The target is epoxyqueuosine reductase QueH from Dehalococcoides mccartyi. The site of interest spans a helical stretch from His120 to Thr134, the following loop through Tyr140, and nearby Trp22, Phe27 and Tyr107.

Target sequence: MAPKLLLHGCCAHCTAYSFKYWQEQGFAVSVYWYNPNIHPFMEHQSRLEAMRKLSAEMGFELITEPSYHMAEYFKNVSANVDGRCRICFDMRLGQTAAYAAGHGYEYFSSSLFISPHQKHQDAVCSAEALAKETGVRFAYADLRKRYSDSRHITKPLDLYRQQYCGCVYSEYERFGKPNSPA

The binder is an antibody Fv with a heavy chain (HC) and a light chain (LC), each numbered sequentially.

Starting sequences: VH: EVQLLESGGGLVQPGGSLRLSCAASGFTFSAYEMSWVRQAPGKGLEWVSDISYSGYTIYYADSVKGRFTISRDNSKNTLYLQMNSLRAEDTAVYYCARDRGLWSGYDFDYWGQGTTVTVSS VL: QAVLTQPASLSASPGASASLTCTLRSGINVGTYRIYWYQQKPGSPPQYLLRYKSDSDKQQGSGVPSRFSGSKDASANAGILLISGLQSEDEADYYCMIWYSDAYVFGGGTKLTVL

In silico complex, binder last:
């Protein structure tokens, strides 16, 4: 039987090629949605609906968390907004690794590792620490040079296109500075 | 065949420095975490430090934090331990141990033969 | 208090079984940890034997005889290495290990004497 891999899906646009890559490496891949970092709620729902559309088109299992957990995100990051990215990775990848450990997944990974816009090293450090803690293996590949391949898959599907990383802090950083383009 | 070969041990005075190396072969070195484990004469095993396959995550035993630096060069299949401010209690055989890998392997499933460090005035 | 405690020595007869214990400190639940076991003979590096968390989460080291097995005694808060059908070459030091609080921690080791 193919080894089971739980793939955290940060968004549909990053997941499309990431899923294909791990499937081509011989894994039985399920995609896990847990993104309490996406605000406001309507933005979270728009990105989740894009992921559901992708799941239907590519035929992968999509596992969703019943609750949004926005309040927990703010509780964890509000005292250290400048350092929030590591905390955010710890939350999202931590839940993924814990689910993998509890449901017979030998491996976990994330679509975060295809993104040219994420703090790649921080995400790797988070995943490595969680693998050691949980005993689930972290399947790593640096897919940042393959981001355009993911967009090639998603472009014909006319999916919702996100405009910022996900959190309201990143929204302000992108759009709230003087003379920022609209 | 997995092989790990430590080198760089020797006699050094307290406060001195040494750099240990571990040459790895027979496996894809860049896919495995690596550790140093030491054993003082007549004593048990004591873990020293671990470095992830990427080098991004590093752990140290409290007894060596601030004095020892683990590193790796994946292009040369080599693990390093820079030991500074050496003390008599650092006297031990230092083993290179392969930790878990991305695809296979289990914690400390292969060990080198060790290199001896003696800290004596 | 030490994180892992092993008896310093244990003796058993050839052909018998030896049960080596690795007791976790009060407040650390053995049920949540993978217990790793290593064998070391004089003048040689340690060798990996096996790991055990549960019957569904265990692994035997390459070339390690099936007479070596792992288990846990929850009431004693201990991991157990069982060696059945003891042979003279089983005389060695045995170490347990866990990952705890961002560190690998070894037990003090048990010297097993066969005779």
């Amino acid at each position: 039987m193919a080894p089971k891999l739980l793939l955290h899906g940060c968004c549909a646009h990053c997941t499309a090629y990431s899923f294909k890559y791990w499937q081509e490496q011989g894994f039985a891949v399920s995609v896990y949605w847990y993104n309490p970092n996406i605000h406001p709620f309507m933005e979270h729902q728009s990105r989740l609906e894009a992921m559901r559309k992708l799941s239907a088109e590519m035929g992968f299992e999509l596992i969703t968390e019943p609750s949004y957990h926005m309040a927990e995100y703010f509780k964890n990051v509000s005292a250290n907004v400048d350092g929030r990215c590591r905390i955010c990775f710890d939350m999202r990848l931590g839940q993924t690794a814990a689910y993998a450990a509890g449901h017979g997944y030998e491996y976990f990974s994330s679509s975060l590792f295809i993104s040219p816009h994420q703090k790649h090293q921080d995400a790797v450090c988070s995943a490595e620490a969680l693998a050691k803690e949980t005993g689930v293996r972290f399947a790593y590949a640096d897919l940042r040079k393959r981001y355009s391949d993911s967009r090639h898959i998603t472009k014909p599907l006319d999916l919702y296109r996100q405009q910022y990383c996900g959190c309201v802090y990143s929204e302000y950083e992108r759009f709230g500075k003087p003379n920022s383009p609209a | 065949e997995v092989q790990l070969l430590e080198s760089g041990g020797g006699l050094v005075q307290p406060g001195g420095s040494l750099r240990l190396s571990c040459a790895a072969s027979g496996f894809t070195f860049s896919a495995y975490e690596m550790s140093w484990v030491r054993q003082a004469p007549g004593k048990g095993l004591e873990w020293v430090s671990d470095i992830s396959y990427s080098g991004y995550t590093i752990y140290y035993a409290d007894s060596v934090k601030g004095r020892f630096t683990i590193s790796r060069d994946n292009s040369k299949n080599t693990l390093y331990l820079q030991m500074n401010s050496l003390r008599a209690e650092d006297t031990a055989v230092y083993y290179c141990a392969r930790d878990r890998g991305l695809w296979s392997g289990y914690d400390f499933d292969y060990w080198g033969q060790g290199t001896t460090v003696t800290v004596s005035s | 208090q030490a994180v892992l405690t092993q008896p310093a020595s244990l003796s058993a007869s050839p052909g018998a079984s030896a049960s080596l214990t690795c007791t976790l400190r009060s407040g650390i639940n053995v049920g949540t940890y993978r217990i790793y076991w290593y064998q070391q003979k004089p003048g040689s590096p340690p060798q990996y034997l096996l790991r055990y968390k549960s019957d569904s989460d265990k692994q035997q080291g390459s070339g390690v005889p099936s007479r070596f097995s792992g288990s846990k005694d929850a009431s004693a808060n201990a991991g157990i290495l069982l060696i059945s059908g003891l042979q003279s070459e089983d005389e060695a030091d045995y170490y347990c290990m866990i990952w705890y609080s961002d560190a690998y921690v070894f037990g003090g080791g048990t010297k097993l004497t066969v005779l």

All structures and binding outcomes here come from computation, and none has been measured. Each design modifies the reference, the best binder so far. The first reference is the starting Fv, which has no reliable pose on QueH.

## Design 1

Problem: Would HC Y53W/LC R34T hurt how this binder sticks to the target?

Solution: No, predicted binding stays equally poor. With or without these CDR-H2 and CDR-L1 changes, the binder cannot be placed reliably, leaving no contacts to interpret. Neither is kept.

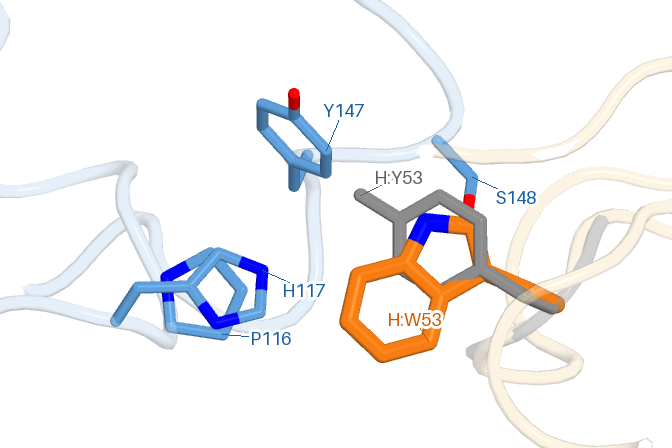
HC Y53W, with the old binder overlaid on the new pose, shows the old side chain in gray, the new in orange, and target Pro116, His117, Tyr147 and Ser148 in blue. Each close-up shows one of several predicted models, with close polar atoms joined by dashes; only those that persist from model to model count as bonds in the text.

## Design 2

Problem: Could LC K53R/D102K give the binder a tighter hold?

Solution: Yes, a far tighter hold is predicted, and this becomes the reference. A credible pose emerges, yet LC Arg53 in CDR-L2 only grazes target Ala101, and LC Lys102 in CDR-L3 makes no lasting contact. These contacts do not explain the gain.

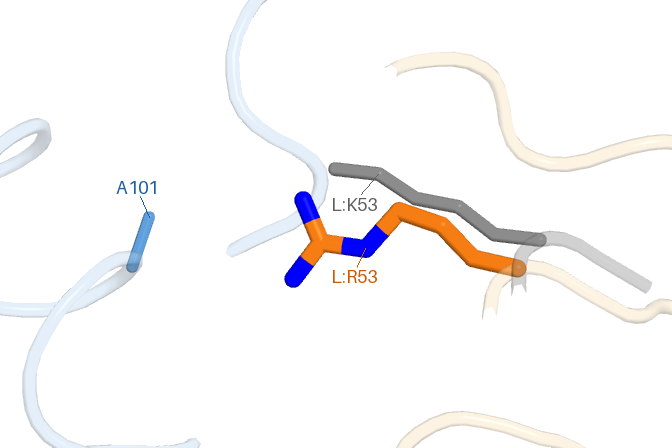
LC K53R is shown with target Ala101.

## Design 3

Problem: Does the HC Y53V/Y59L variant show enhanced affinity over the reference?

Solution: No, predicted affinity is greatly diminished, and both changes are dropped. In the reference's CDR-H2, HC Tyr53 rests against target Glu128, Phe138 and Tyr140, and HC Tyr59 against target Lys132. With aliphatic replacements the pose becomes uncertain, though neither change can be blamed alone.

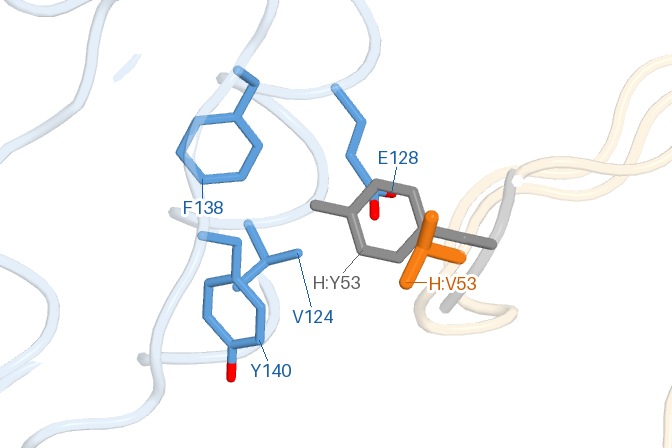
HC Y53V is shown with target Val124, Glu128, Phe138 and Tyr140.

## Design 4

Problem: What verdict would you give HC Y53N/HC Y56W/LC R53K for binding?

Solution: Favourable; modelled binding goes up, making this the reference. HC Asn53 trades the tyrosine's packing for a light touch on target Glu128. HC Trp56 still lies against target Gln121 and Val124, but loses the Gln121 hydrogen bond and the Cys125 contact. The restored LC Lys53 leaves target Ala101, and HC Tyr59 leaves target Lys132. These losses offer no clear reason for the improvement.

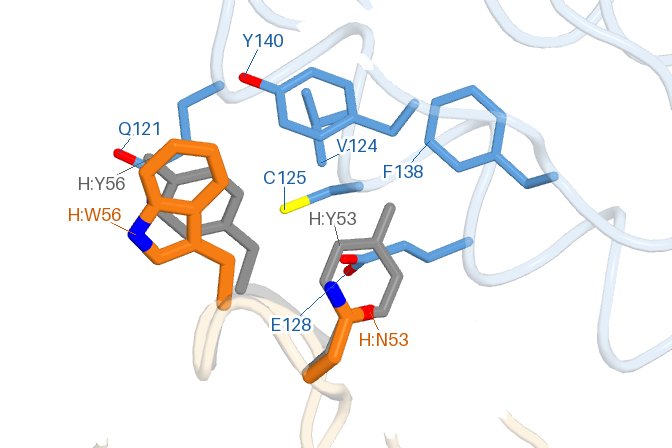
HC Y53N/Y56W is shown with target Gln121, Val124, Cys125, Glu128, Phe138 and Tyr140.

## Design 5

Problem: Is HC W56Y bad news for binding?

Solution: No, the prediction is neutral, so the reference stands. Either ring covers target Gln121 and Val124. The HC Thr57 backbone gains a hydrogen bond to target Glu128, while LC Arg34 loses its bond to the target Thr134 backbone. This reversal suggests that tryptophan was not the main source of the previous gain.

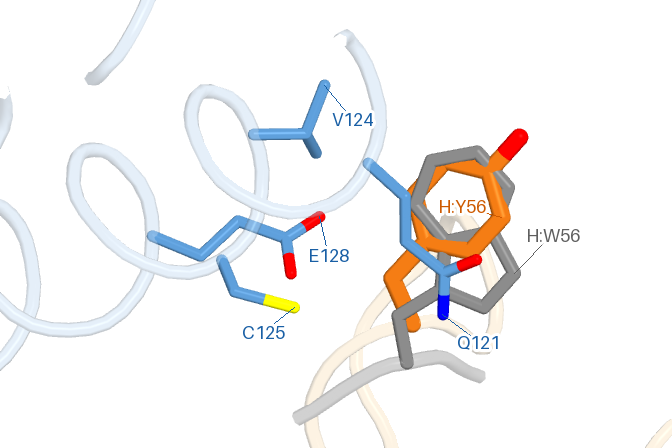
HC W56Y is shown with target Gln121, Val124, Cys125 and Glu128.

## Design 6

Problem: If we introduce HC W56F/S104E, should we expect the binder to improve?

Solution: No, expect no meaningful difference; neither change is kept. HC Phe56 preserves the packing against target Gln121 and Val124, and the HC Thr57 backbone again bonds to target Glu128. In CDR-H3, HC position 104 hydrogen-bonds to target Arg137 through its backbone, which may be why serine and glutamate both serve.

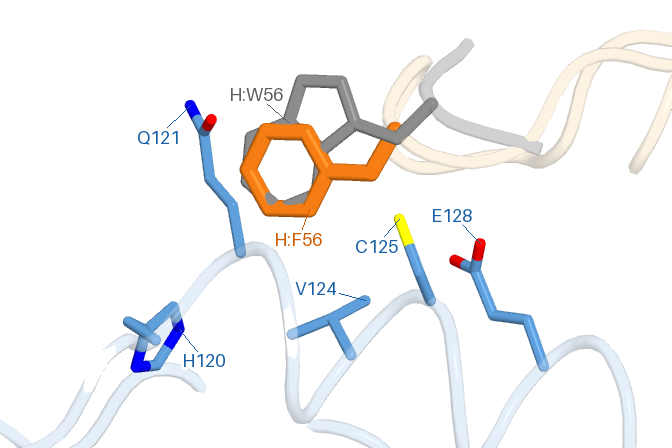
HC W56F is shown with target His120, Gln121, Val124, Cys125 and Glu128.

## Design 7

Problem: Would HC A31K/N53S/Y106D hurt how the binder sticks?

Solution: No, little effect is predicted, and the reference stays. HC position 31 in CDR-H1 makes no stable contact either way, and HC Ser53 brushes target Glu128 as asparagine does. In CDR-H3, HC Asp106 loses the tyrosine's faint contact with target Arg137. The bond from LC Arg34 to target Thr134 also disappears.

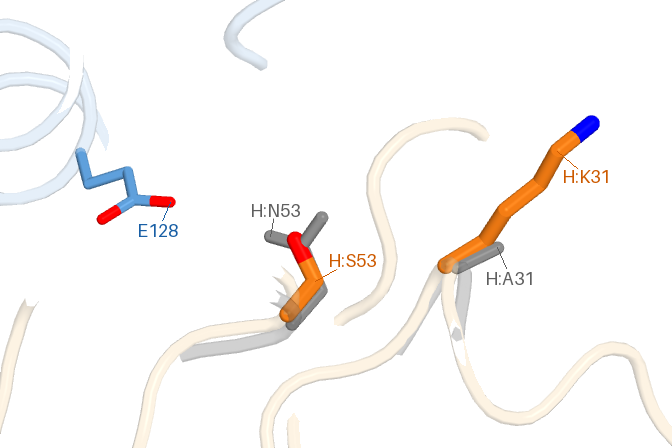
HC A31K/N53S is shown with target Glu128.

## Design 8

Problem: Could HC A31K/N53S alone tighten the hold?

Solution: Yes, the computed hold is tighter, and both changes carry forward. Contacts do not reveal why: HC Lys31 remains unengaged, HC Ser53 still skims target Glu128, and HC Trp103 loses its packing against target Ala139. Comparison with Design 7 suggests that aspartate at HC 106, in place of tyrosine, cancels the benefit there.

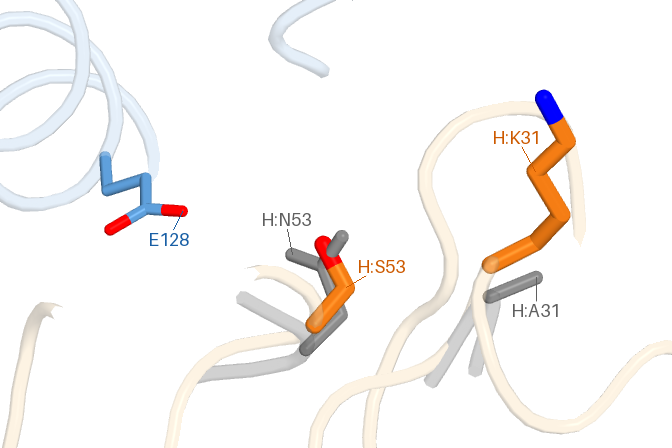
HC A31K/N53S appears alongside target Glu128.

## Design 9

Problem: Does HC S53K/HC Y106E/LC D57N enhance affinity over the reference?

Solution: No, predicted affinity falls sharply, no dependable pose remains, and the changes are discarded. In the reference, HC Ser53 and Tyr106 lightly touch target Glu128 and Arg137 respectively, while LC Asp57 in CDR-L2 has no regular partner. A long, charged lysine may fit poorly at HC 53 despite the nearby acid, but this design alone cannot establish that.

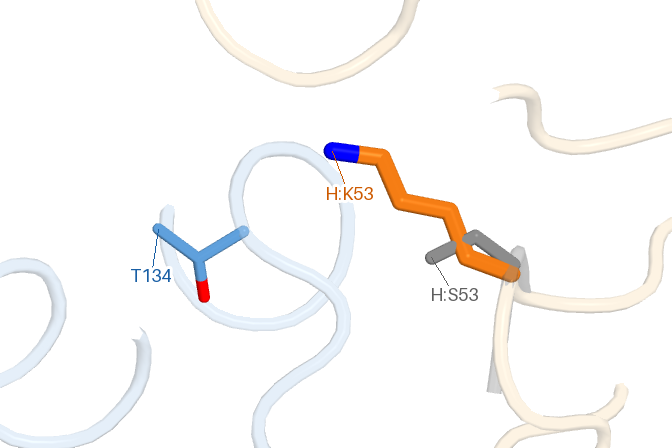
HC S53K is shown with target Thr134, the old binder overlaid on the new pose.

## Design 10

Problem: What is your verdict on HC E33V/S104E?

Solution: Unfavourable; modelled binding goes far down, so the reference is retained. HC Glu33 in CDR-H1 normally forms a salt bridge with target Lys132, which valine cannot do, and the variant has no trustworthy pose. Because HC S104E preserves its backbone bond to target Arg137 in Design 6, the missing acid is the likelier cause.

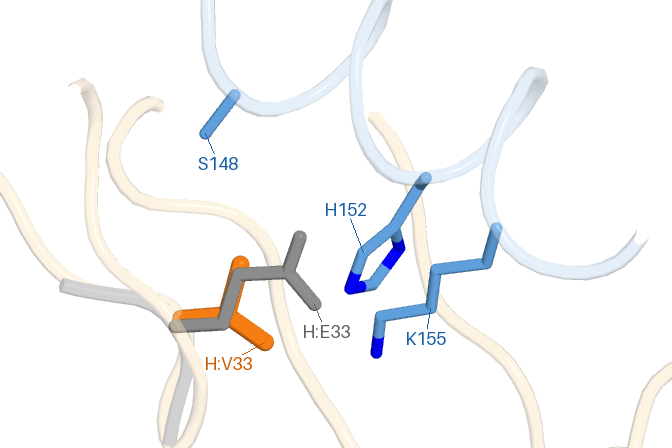
HC E33V is shown with target Ser148, His152 and Lys155, the old binder overlaid on the new pose.

## Design 11

Problem: Is HC Y106E/LC D57N bad news for binding?

Solution: No, predicted binding rises slightly, giving a new reference. HC Glu106 still only grazes target Arg137, and LC Asn57 stays unengaged. Elsewhere, HC Tyr59 regains target Lys132, while HC Asp99 loses its salt bridge to that lysine. HC Arg100 shifts its hydrogen bond from the backbone of target Ala131 to that of Gly135 and moves away from Lys132, possibly easing repulsion. Design 9 differs only by HC S53K, which implicates that change in its collapse.

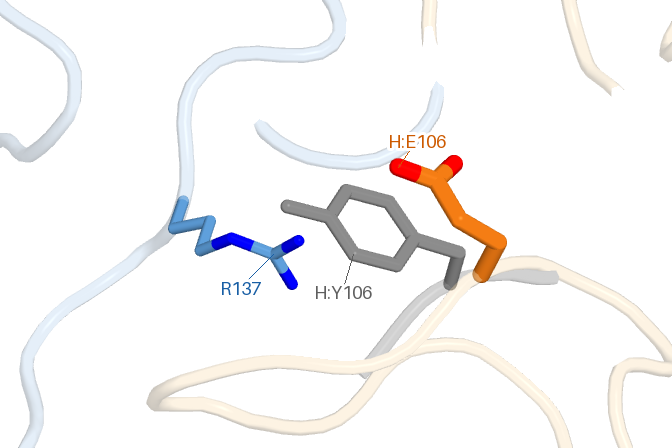
HC Y106E is shown with target Arg137.

## Design 12

Problem: If we introduce HC K31H/E106D, should we expect improvement?

Solution: Yes, a slight improvement is expected, and both are kept. HC His31, like the lysine, has no steady partner, and the shorter HC Asp106 loses touch with target Arg137. The salt bridge from HC Asp99 to target Lys132 returns, so the benefit may be indirect.

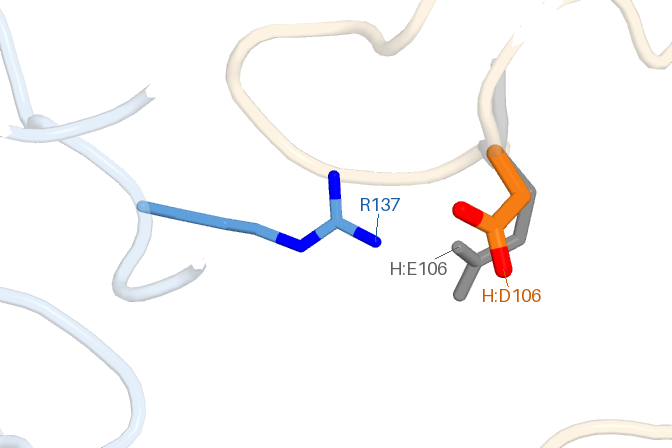
HC E106D is shown with target Arg137.

## Design 13

Problem: Would HC E33Y/S52K/S104K hurt how the binder sticks?

Solution: Yes, it is predicted to hurt badly, and the reference stands. The pose becomes unreliable. The changes remove HC Glu33, which pairs with target Lys132, and HC Ser52 in CDR-H2, which nestles against and hydrogen-bonds to target Glu128. They also put a positive charge at HC 104, whose backbone normally binds target Arg137. Any of these could contribute.

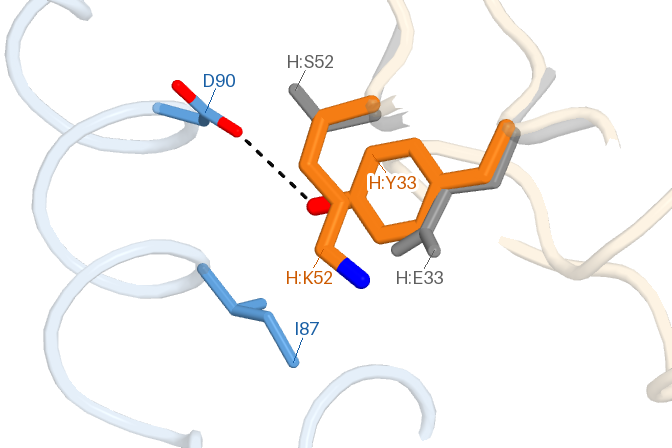
HC E33Y/S52K is shown with target Ile87 and Asp90, the old binder overlaid on the new pose.

## Design 14

Problem: Could HC H31D/HC S54T/HC D106E/HC D107E/LC T32K give a tighter hold?

Solution: Yes, a tighter hold is predicted, and all are kept. In CDR-H2, HC Thr54 retains the serine's hydrogen bond to target Glu128 and adds packing against Tyr140, plausibly through its extra methyl group. The longer HC Glu106 now forms a salt bridge with target Arg137. HC 31, HC 107 and LC 32 lack stable contacts before and after. The new contacts may explain the gain, but no change is isolated.

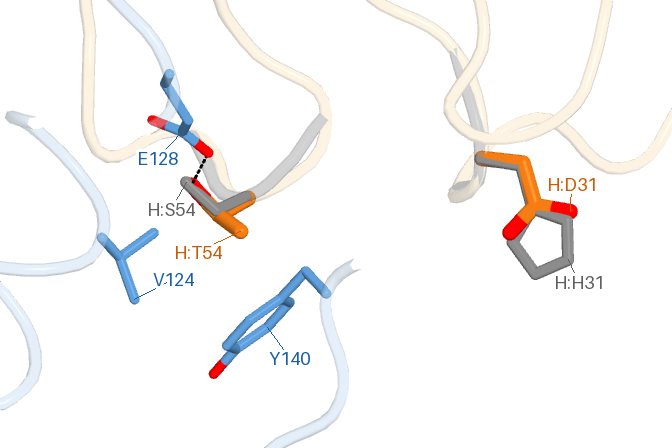
HC H31D/S54T is shown with target Val124, Glu128 and Tyr140.

## What the target favours

Design 14 is the best overall, with a confidently modelled interface and far better predicted binding than the start.

Final sequences: VH: EVQLLESGGGLVQPGGSLRLSCAASGFTFSDYEMSWVRQAPGKGLEWVSDISSTGWTIYYADSVKGRFTISRDNSKNTLYLQMNSLRAEDTAVYYCARDRGLWSGEEFDYWGQGTTVTVSS VL: QAVLTQPASLSASPGASASLTCTLRSGINVGKYRIYWYQQKPGSPPQYLLRYKSDSNKQQGSGVPSRFSGSKDASANAGILLISGLQSEDEADYYCMIWYSKAYVFGGGTKLTVL

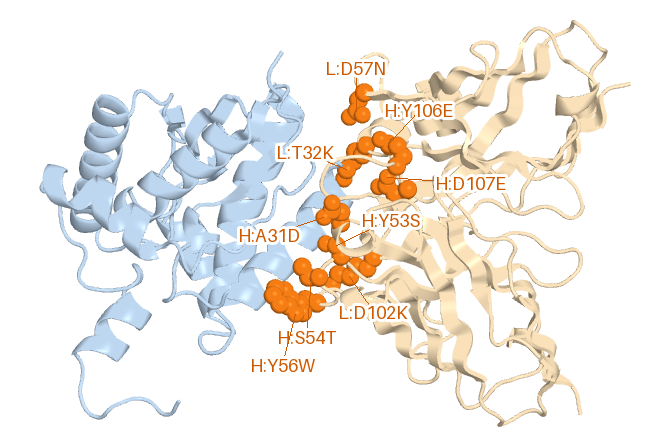
The final complex shows the target in pale blue and the binder in pale orange, with side chains that differ from the start as orange spheres.

The predictions favour acids at HC 33, 50 and 99 around target Lys132, supported by HC Tyr59, LC Trp99 and LC Tyr104. Target Glu128 suits small hydrogen-bonding residues: HC Ser52, Thr54 and Thr57. Target Arg137 is held by the backbone at HC 101, 104 and 105, and glutamate at HC 106 can add a salt bridge, depending on context. HC Arg100 and LC Arg34 bond to the target backbone between Lys132 and Gly135.

Aromatic rings supply packing. HC Trp103 sits against target Trp22, Phe27, Tyr107 and Ala139, while tryptophan, tyrosine or phenylalanine at HC 56 covers target Gln121 and Val124.

The predictions argue against lysine at HC 53 and against losing the acid at HC 33. Lysine at HC 52 or 104 and aliphatic residues at HC 53 and 59 also warrant caution, though that evidence comes only from combined changes.